Side-chain swaps in a minibinder against a phage tail assembly chaperone

An asparagine near the end of a helix is the most distinctive residue of the binding site on this target, a tail assembly chaperone from Caudoviricetes. In the starting complex, its amide is hydrogen bonded by two different helices of a 78-residue, three-helix minibinder. All structures and outcomes here are computed, not measured, with the effect of each swap inferred from the predicted interface.

Target sequence: MAENNTQNNNTDELQELKRKKEQEQDNTVSRVIRGVNDVFEKYYNFKEIKLDFNIKLRVPNALEQGTINAMRSNYLGGMDLYQSDEIYKAYQMLATIQVVGVEVPDELSDPEKIYNLIPLVRVYDDWIDFLGTFRR

Starting binder sequence: SREERYQRAMRAFARALERLSALLRQGKGLSDPEFREALEEYKRAFARFAGEAKANGLDVRFLYKFFAHVMRQVRRSQ

The predicted pose of the binder on its target:
């Protein structure tokens, strides 16, 4: 029956959507709760610029955070308060990656080769959300 | 201990970087004796920090990218 075939197709599509959501949720949960709560891990796929990568960072201690801040300030020439939020986030994230990166994509490692800051800003936003769950 | 050496190296690196960065912001370059001293201290502090970071399991490839960035700043300051 056509209605039964439609219901079967809708059921198959619903099952596929469930599988995709569960996979995305499992990826997120695995990256947030690896049993140590001090490691951020996430997969990114920026299809428009054909860039995909995994990234793994550990939570910095206070000394590491100070070093990260000094490196960002160097990148921004001490003009941190005069930068757009996007520029600040991107260079704060780059410095974070450089100090506490456990697994870091080559594509985000060289500021001279980064022409699109969107990946860094996106990682930064997720990173800040992750840190907020642990009250550093 | 290894953790203590890492922490000392990191503090020295951060101080050396801040000093060199301040001189760069002032427009100083290789013609300035204080700048040359700060640059040599930075190079030494970076080497120690990168070595201790590697010994502590960190991926130091990206610290070297930061080092290259700073060296380009120095070249532009001439």
């Amino acid at each position: 029956m056509a209605e039964n075939n439609t219901q079967n197709n809708n059921t198959d599509e619903l099952q596929e959507l469930k599988r995709k959501k569960e996979q995305e949720q499992d990826n997120t949960v695995s990256r947030v709760i690896r049993g140590v709560n001090d490691v951020f891990e996430k997969y990114y796929n920026f299809k428009e610029i054909k860039l995909d990568f995994n990234i793994k960072l550990r939570v910095p201690n206070a000394l590491e955070q100070g070093t990260i801040n000094a490196m960002r300030s160097n990148y921004l020439g001490g003009m941190d308060l005069y930068q757009s939020d996007e520029i600040y986030k991107a260079y704060q994230m780059l410095a974070t990656i450089q100090v506490v990166g456990v697994e870091v994509p080559d594509e985000l490692s060289d500021p001279e080769k980064i022409y699109n800051l969107i990946p860094l800003v996106r990682v930064y936003d997720d990173w800040i959300d992750f840190l907020g769950t642990f009250r550093r | 201990s290894r953790e203590e050496r890492y922490q000392r190296a990191m503090r020295a690196f951060a101080r050396a970087l801040e000093r060199l960065s301040a001189l760069l912001r002032q427009g100083k370059g290789l013609s300035d004796p204080e700048f040359r001293e700060a640059l040599e201290e930075y190079k030494r502090a970076f080497a120690r920090f990168a070595g201790e970071a590697k010994a502590n399991g960190l991926d130091v490839r990206f610290l070297y990218k930061f080092f290259a960035h700073v060296m380009r700043q120095v070249r532009r300051s001439q």

The asparagine is target N74, and its partners are binder S21, H69 and Q73. The binder's first helix runs along target L63, E64, T67, A70 and M71. Its third helix covers target M71, Y75 and Q98 and reaches an acidic loop containing D106, D110 and E112. Each design is made from, and compared with, the best one so far, called the parent. Swaps always refer to binder positions.

Design 1 is G29S+L58Y. Both positions lie in loops, where binder G29 has no steady contact with the target and binder L58 rests against target R58. Computed binding goes up, and the design becomes the parent. S29 stays clear of the target, while Y58 keeps the contact with the arginine. An aromatic ring offers a broad face to a guanidinium group, which may explain the gain, but the two swaps are not tested separately.

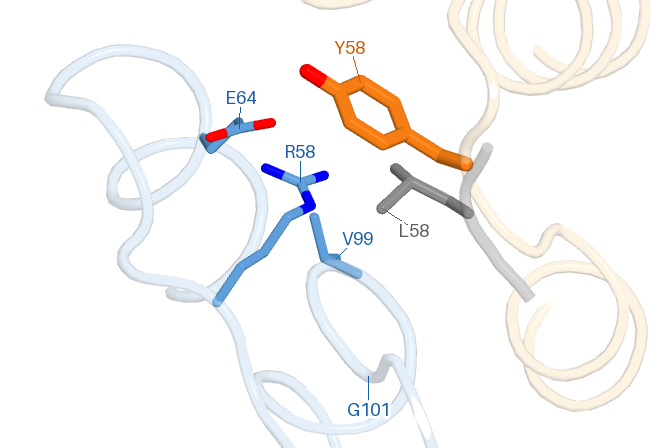
L58Y near target R58, E64, V99 and G101, with the old side chain in gray, the new one in orange and target residues in blue. Dashes in these pictures mark polar contacts in a single prediction; some don't hold up in repeat predictions, and the text doesn't count them.

Design 2 is R25L+R72Y. Binder R25, on the first helix, lies against target G77 and G78, and binder R72, on the third, forms a salt bridge with target E112. The design ranks lower than the parent. L25 reaches only G77, and Y72 has no steady partner. New contacts appear elsewhere, from binder Y58 to target E64 and V100 and between the backbones of binder D59 and target G101, but they do not compensate. The lost charge pair is a plausible cause, as is the shorter reach at position 25.

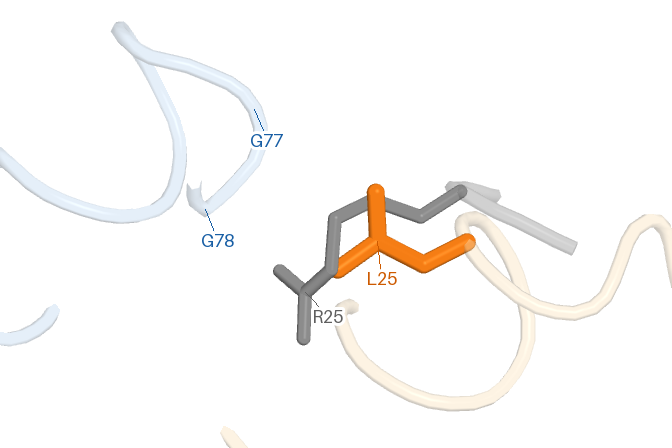
R25L beside target G77 and G78.

Design 3 makes the single swap M10H on the first helix, where the methionine packs against target L63, E64 and T67. It outperforms the parent in silico and is carried forward. H10 stays against E64 and T67 and adds a hydrogen bond to T67. Farther away, binder F62 gains contact with target G101, and binder L63 makes a backbone hydrogen bond with target Q98. Histidine probably suits this partly polar patch because it can both pack and pair with the threonine, whereas methionine mainly packs.

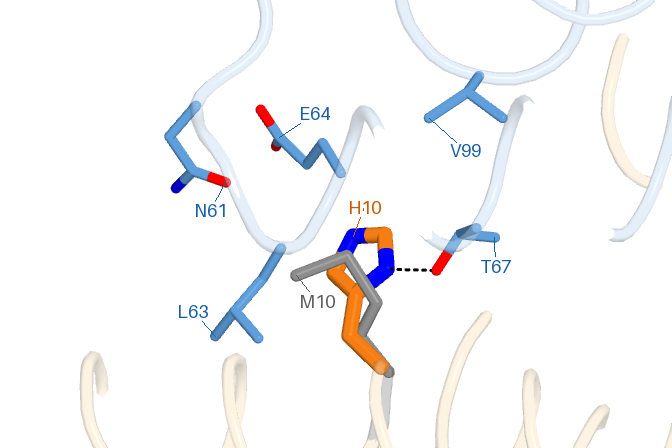
M10H among target N61, L63, E64, T67 and V99.

Design 4 is F66L, on the third helix. Binder F66 sits in the middle of the interface, touching target M71, N74, Y75 and Q98. Computed binding goes down sharply. The prediction no longer settles on a reliable arrangement of the two proteins, so the leucine's contacts cannot be described. Leucine is hydrophobic but smaller and not flat, and it probably cannot fill the space that the ring occupies.

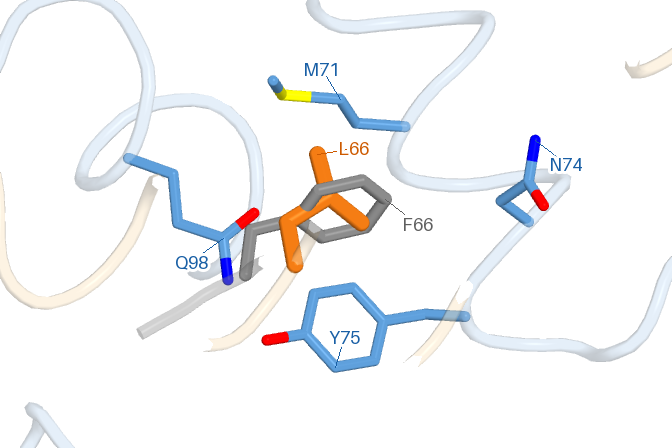
F66L with target M71, N74, Y75 and Q98.

Design 5, F66L+R72K, replaces the same central ring together with the binder arginine that pairs with target E112. It ranks far below the parent, again without a trustworthy placement of the binder. Lysine preserves the positive charge, but since F66L alone produces a large drop, the result says little about position 72.

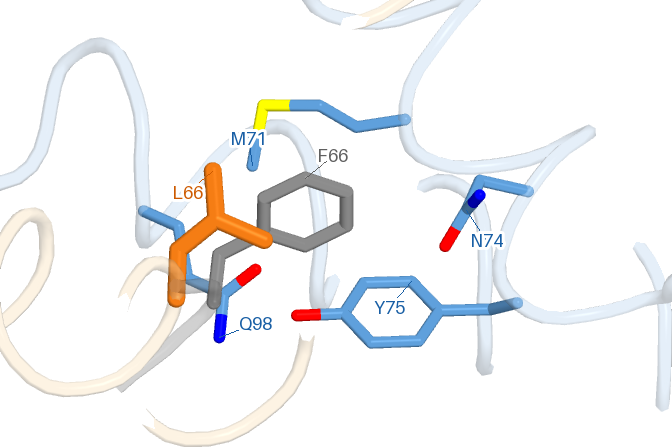
The F66L swap of design 5, shown with target M71, N74, Y75 and Q98.

Design 6 is Y58K+R72Q. In the parent, binder Y58 lies on target R58 and binder R72 holds its salt bridge to target E112. The design underperforms by a wide margin in silico. K58 still touches target R58, which brings two positive charges close together, and the neutral Q72 only grazes E112. The contact of binder F62 with target G101 and the backbone bond of binder L63 to target Q98 also disappear. Both swaps appear electrostatically unfavorable, although their shares of the loss are unknown.

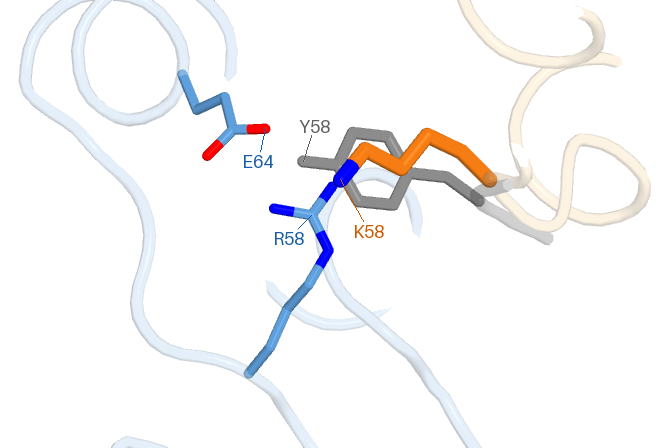
Y58K near target R58 and E64.

Design 7 is Y58F+L63F. It removes the hydroxyl from the binder tyrosine next to target R58 and enlarges binder L63, a third-helix residue that touches target V99 and bonds to target Q98 through its backbone. Computed binding falls steeply. F58 remains on the arginine, and F63 packs against Q98 and V99, but the backbone hydrogen bond is gone. The bulkier residue at 63 may hold the two main chains apart, though a role for the missing hydroxyl cannot be excluded.

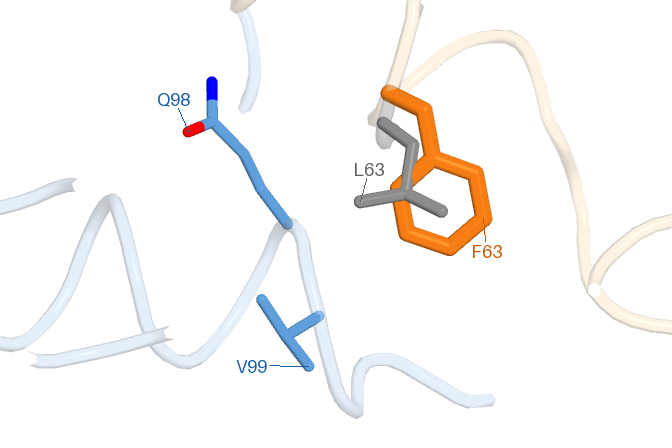
L63F beside target Q98 and V99.

Design 8, F66L+V70H, changes the binder ring that contacts target M71, N74, Y75 and Q98, along with binder V70, which is one helical turn away and only brushes target N74. It ranks much lower than the parent, and its binding geometry is too uncertain to interpret. F66L is enough to account for this. The histidine does not rescue it, and its own effect remains unknown.

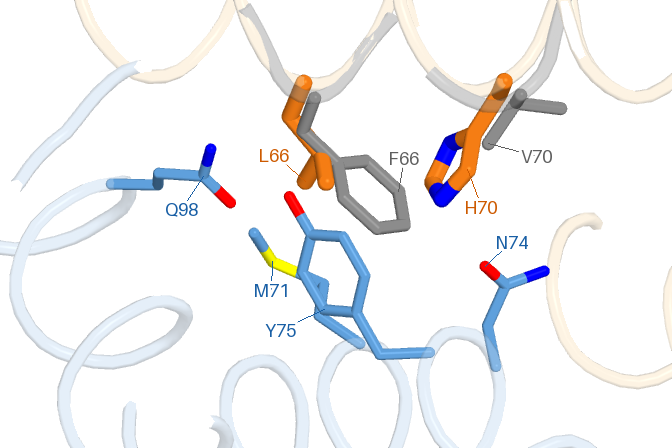
F66L+V70H laid onto the parent's pose, with target M71, N74, Y75 and Q98.

Design 9 is R25Q+V70W. Binder R25 covers target G77 and G78, while binder V70 sits just within reach of target N74. Computed binding goes down by a large amount, and no dependable complex emerges. A tryptophan may be too large for the crowded region around N74, and glutamine gives up the length and charge of the arginine. With neither swap isolated and no contacts to inspect, both explanations are tentative.

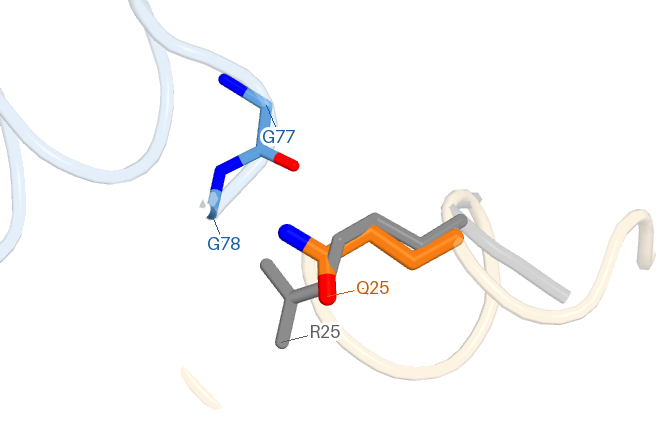
R25Q, with the variant laid onto the parent's pose, near target G77 and G78.

Design 10 is H69E. Binder H69, on the third helix, hydrogen bonds to target N74 and packs against target Y75. The design badly underperforms the parent in silico, and the binder has no well-defined position on the target. Glutamate lacks a ring to lay against the tyrosine and normally cannot donate a hydrogen bond, so it probably fails to reproduce the histidine's two roles. Its negative charge may be a further burden near the target's acidic loop.

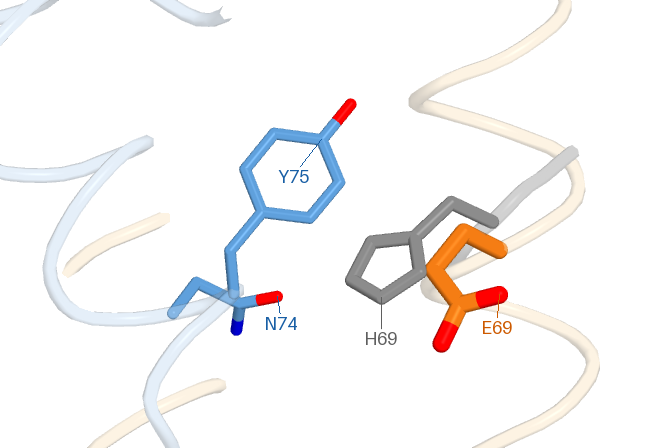
H69E with target N74 and Y75.

Design 11, F66M, puts a flexible hydrophobic chain in place of the binder ring lying among target M71, N74, Y75 and Q98. It ranks far lower, with no credible docked structure. Methionine and leucine thus give the same result, which suggests that hydrophobicity is insufficient here and that the size and flat shape of phenylalanine matter.

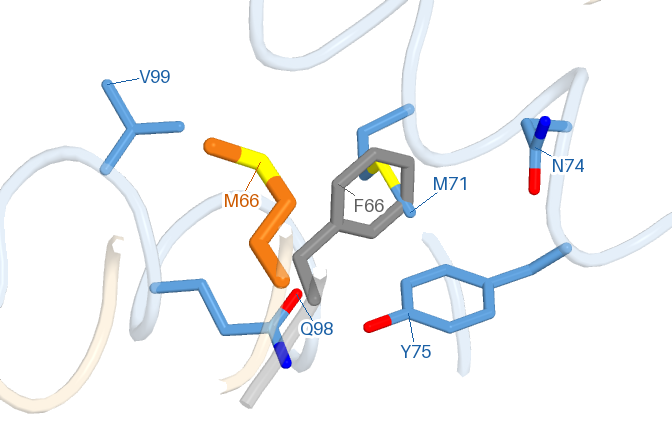
F66M among target M71, N74, Y75, Q98 and V99.

Design 12 is L63V. The binder leucine contacts target V99 with its side chain and target Q98 through a backbone hydrogen bond. Computed binding is essentially unchanged, and the parent is retained. V63 loses the V99 contact but keeps the backbone bond, while binder H10 gains a hydrogen bond to target T67 that involves the backbone. Together with design 7, this suggests that the main-chain approach to Q98 matters more than side-chain packing on V99.

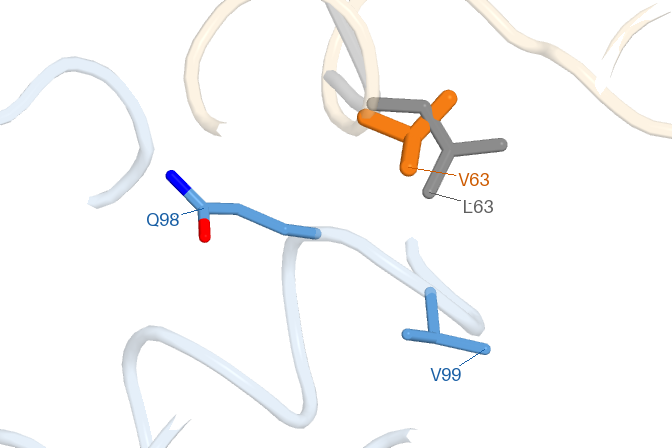
L63V beside target Q98 and V99.

Design 13 is Y58H+R61F. Binder Y58 rests on target R58. Binder R61, on the third helix, paired with target D106 in the starting complex but only skims target V102 in this parent. The design ranks lower. H58 packs against the target arginine and hydrogen bonds to it, whereas F61 finds no steady partner. As in design 6, binder F62 loses target G101 and binder L63 loses its backbone bond to target Q98. A loosening of this region may outweigh the new hydrogen bond, but either swap could be responsible.

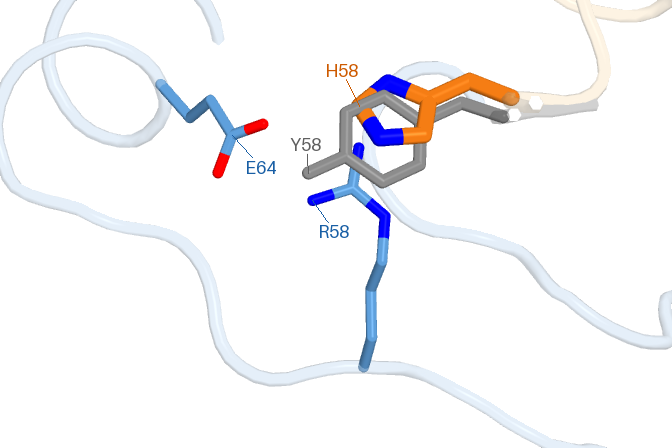
Y58H near target R58 and E64.

Design 14 is A12E+A14V, both on the first helix. Binder A12 makes no steady contact, and binder A14 lightly touches target T67. Computed binding goes up, making this the new parent. E12 remains out of contact, while V14 packs against target T67 and A70. Binder R11 and E18 lose their contacts with target L63 and A70, respectively. The valine plausibly fills a small gap over these short target side chains, although an indirect contribution from E12 is possible.

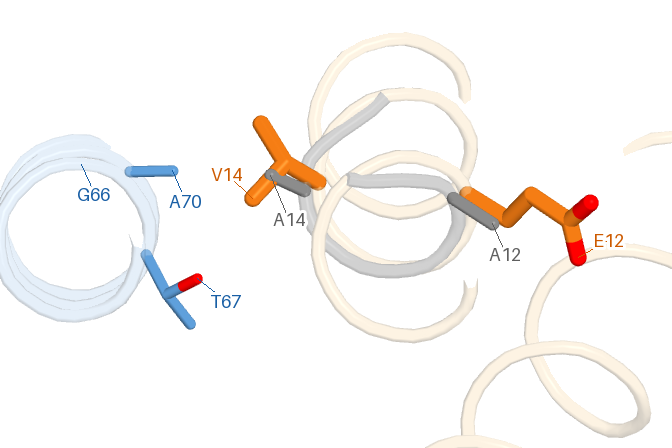
A12E+A14V, shown with target G66, T67 and A70.

Design 15 is R15P, at a first-helix position with no steady target contact. It ranks about level with the parent, which is kept. P15 does not engage the target either, and binder F13 loses its contact with target M71. Proline usually disrupts a helix, so this neutral prediction is weak evidence that the fold would tolerate it.

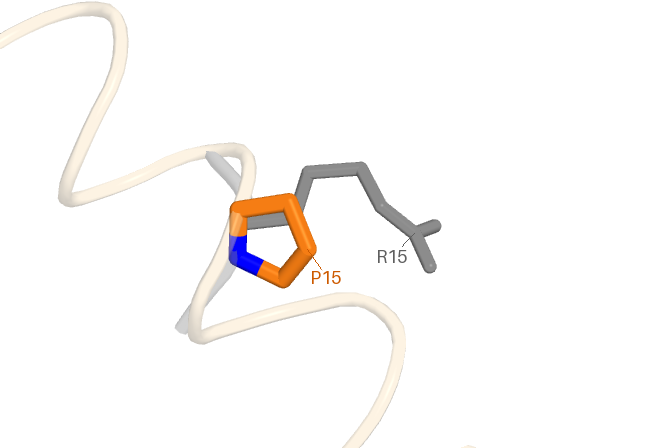
R15P, with the old binder laid onto the new pose and no target residue close enough to draw.

Design 16, H69N, replaces the binder histidine that bonds to target N74 and lies against target Y75. Computed binding drops markedly. N69 still touches Y75 but makes no hydrogen bond to N74. Other losses span the interface: binder Y6 no longer packs on target E64, binder F62 leaves target G101, and the backbone bond from binder L63 to target Q98 is absent. Asparagine can donate a hydrogen bond, so this result and H69E together suggest that the histidine's reach and ring geometry count for more than polarity alone.

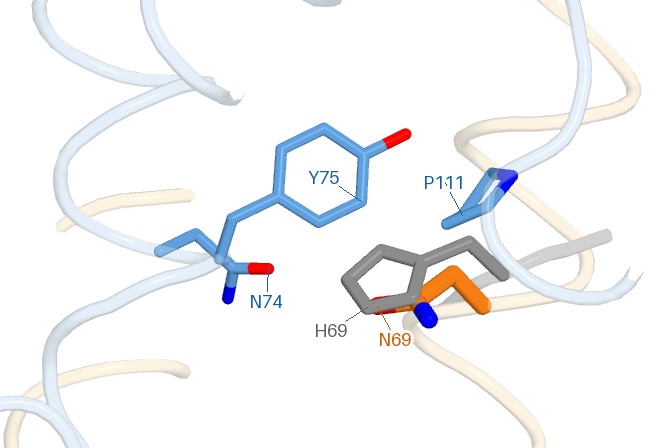
H69N with target N74, Y75 and P111.

Design 17 is S77A, near the end of the third helix, where the binder serine has no lasting contact with the target. In silico it performs about as well as the parent and is not adopted. The alanine is also clear of the target, consistent with a position outside the interface.

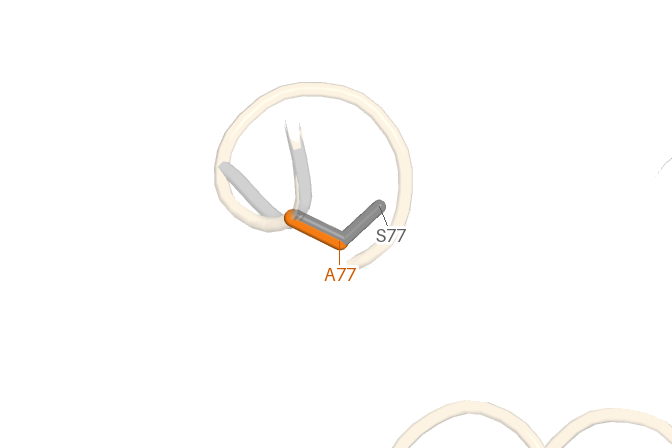
S77A, with the old binder laid onto the new pose and no target residue near enough to show.

Design 18 is D59P, in the loop before the third helix. The binder aspartate makes only glancing contact with target G101 and V102. Computed binding holds steady, and the parent stays. P59 grazes the same residues, while binder L63 loses its backbone bond to target Q98 and binder K65 no longer packs on target S109. The contacts do not explain why these losses carry no clear cost, and the result cautions against attributing earlier drops to the Q98 bond alone.

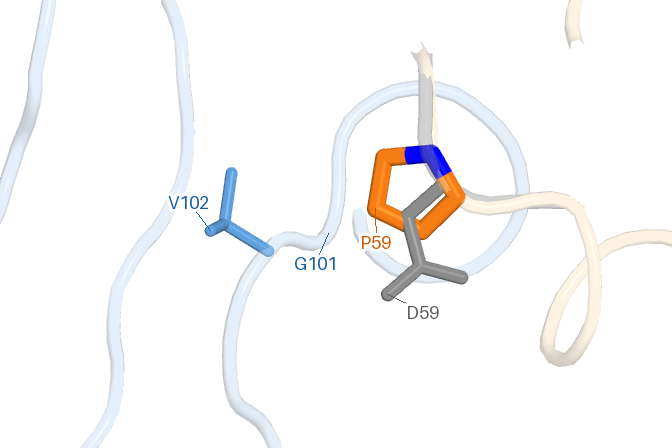
D59P beside target G101 and V102.

Design 19 is A55E, on the second helix, where the binder alanine has no steady target partner. Its rank is about the same as the parent's, and the swap is not kept. E55 makes no steady contact either, so the added charge probably has little influence on the interface.

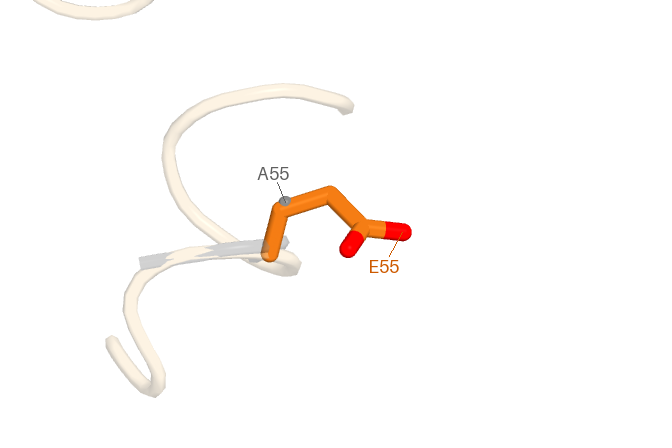
A55E, with no target residue close enough to be drawn.

The best design overall is design 14, which carries M10H+A12E+A14V+G29S+L58Y relative to the start. It ranks far higher than the starting binder, and its interface is predicted with confidence.

Final binder sequence: SREERYQRAHREFVRALERLSALLRQGKSLSDPEFREALEEYKRAFARFAGEAKANGYDVRFLYKFFAHVMRQVRRSQ

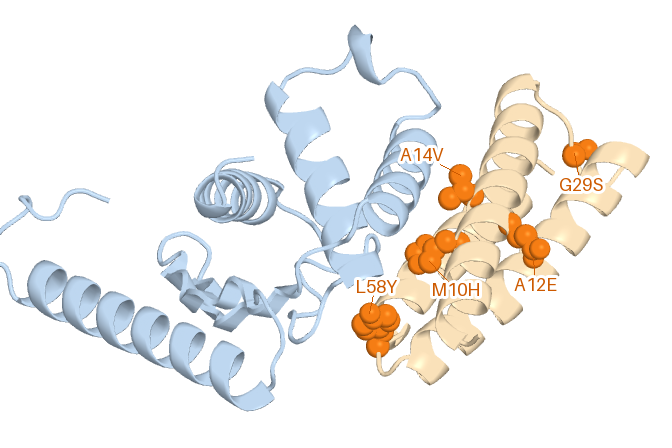
The whole final complex, with the target in pale blue, the binder in pale orange and the side chains that differ from the start as orange spheres.

The predictions favor a binder built around target N74 and Y75. The clearest requirements are phenylalanine at binder position 66, set among target M71, N74, Y75 and Q98, and histidine at 69, bonded to N74 and resting on Y75. Binder S21 and Q73 also hydrogen bond to N74, and binder F13, L17 and F62 supply surrounding hydrophobic contacts, though none of these is varied here. Around target T67, the predictions favor a side chain that both packs and hydrogen bonds at binder position 10, as histidine does, and probably a compact hydrophobe such as valine at 14.

At the edges, where the evidence comes mostly from paired swaps, the favored binder has tyrosine at 58 against target R58, leucine or valine at 63 near target Q98, and arginines at 25 and 72 facing target G77 and E112, respectively. Binder positions 15, 55, 59 and 77 show little predicted sensitivity to the swaps tried. The predictions argue most firmly against leucine or methionine at 66 and glutamate or asparagine at 69. More tentatively, they disfavor added bulk at 63 or 70, a positive charge beside target R58, and loss of the salt bridge to target E112.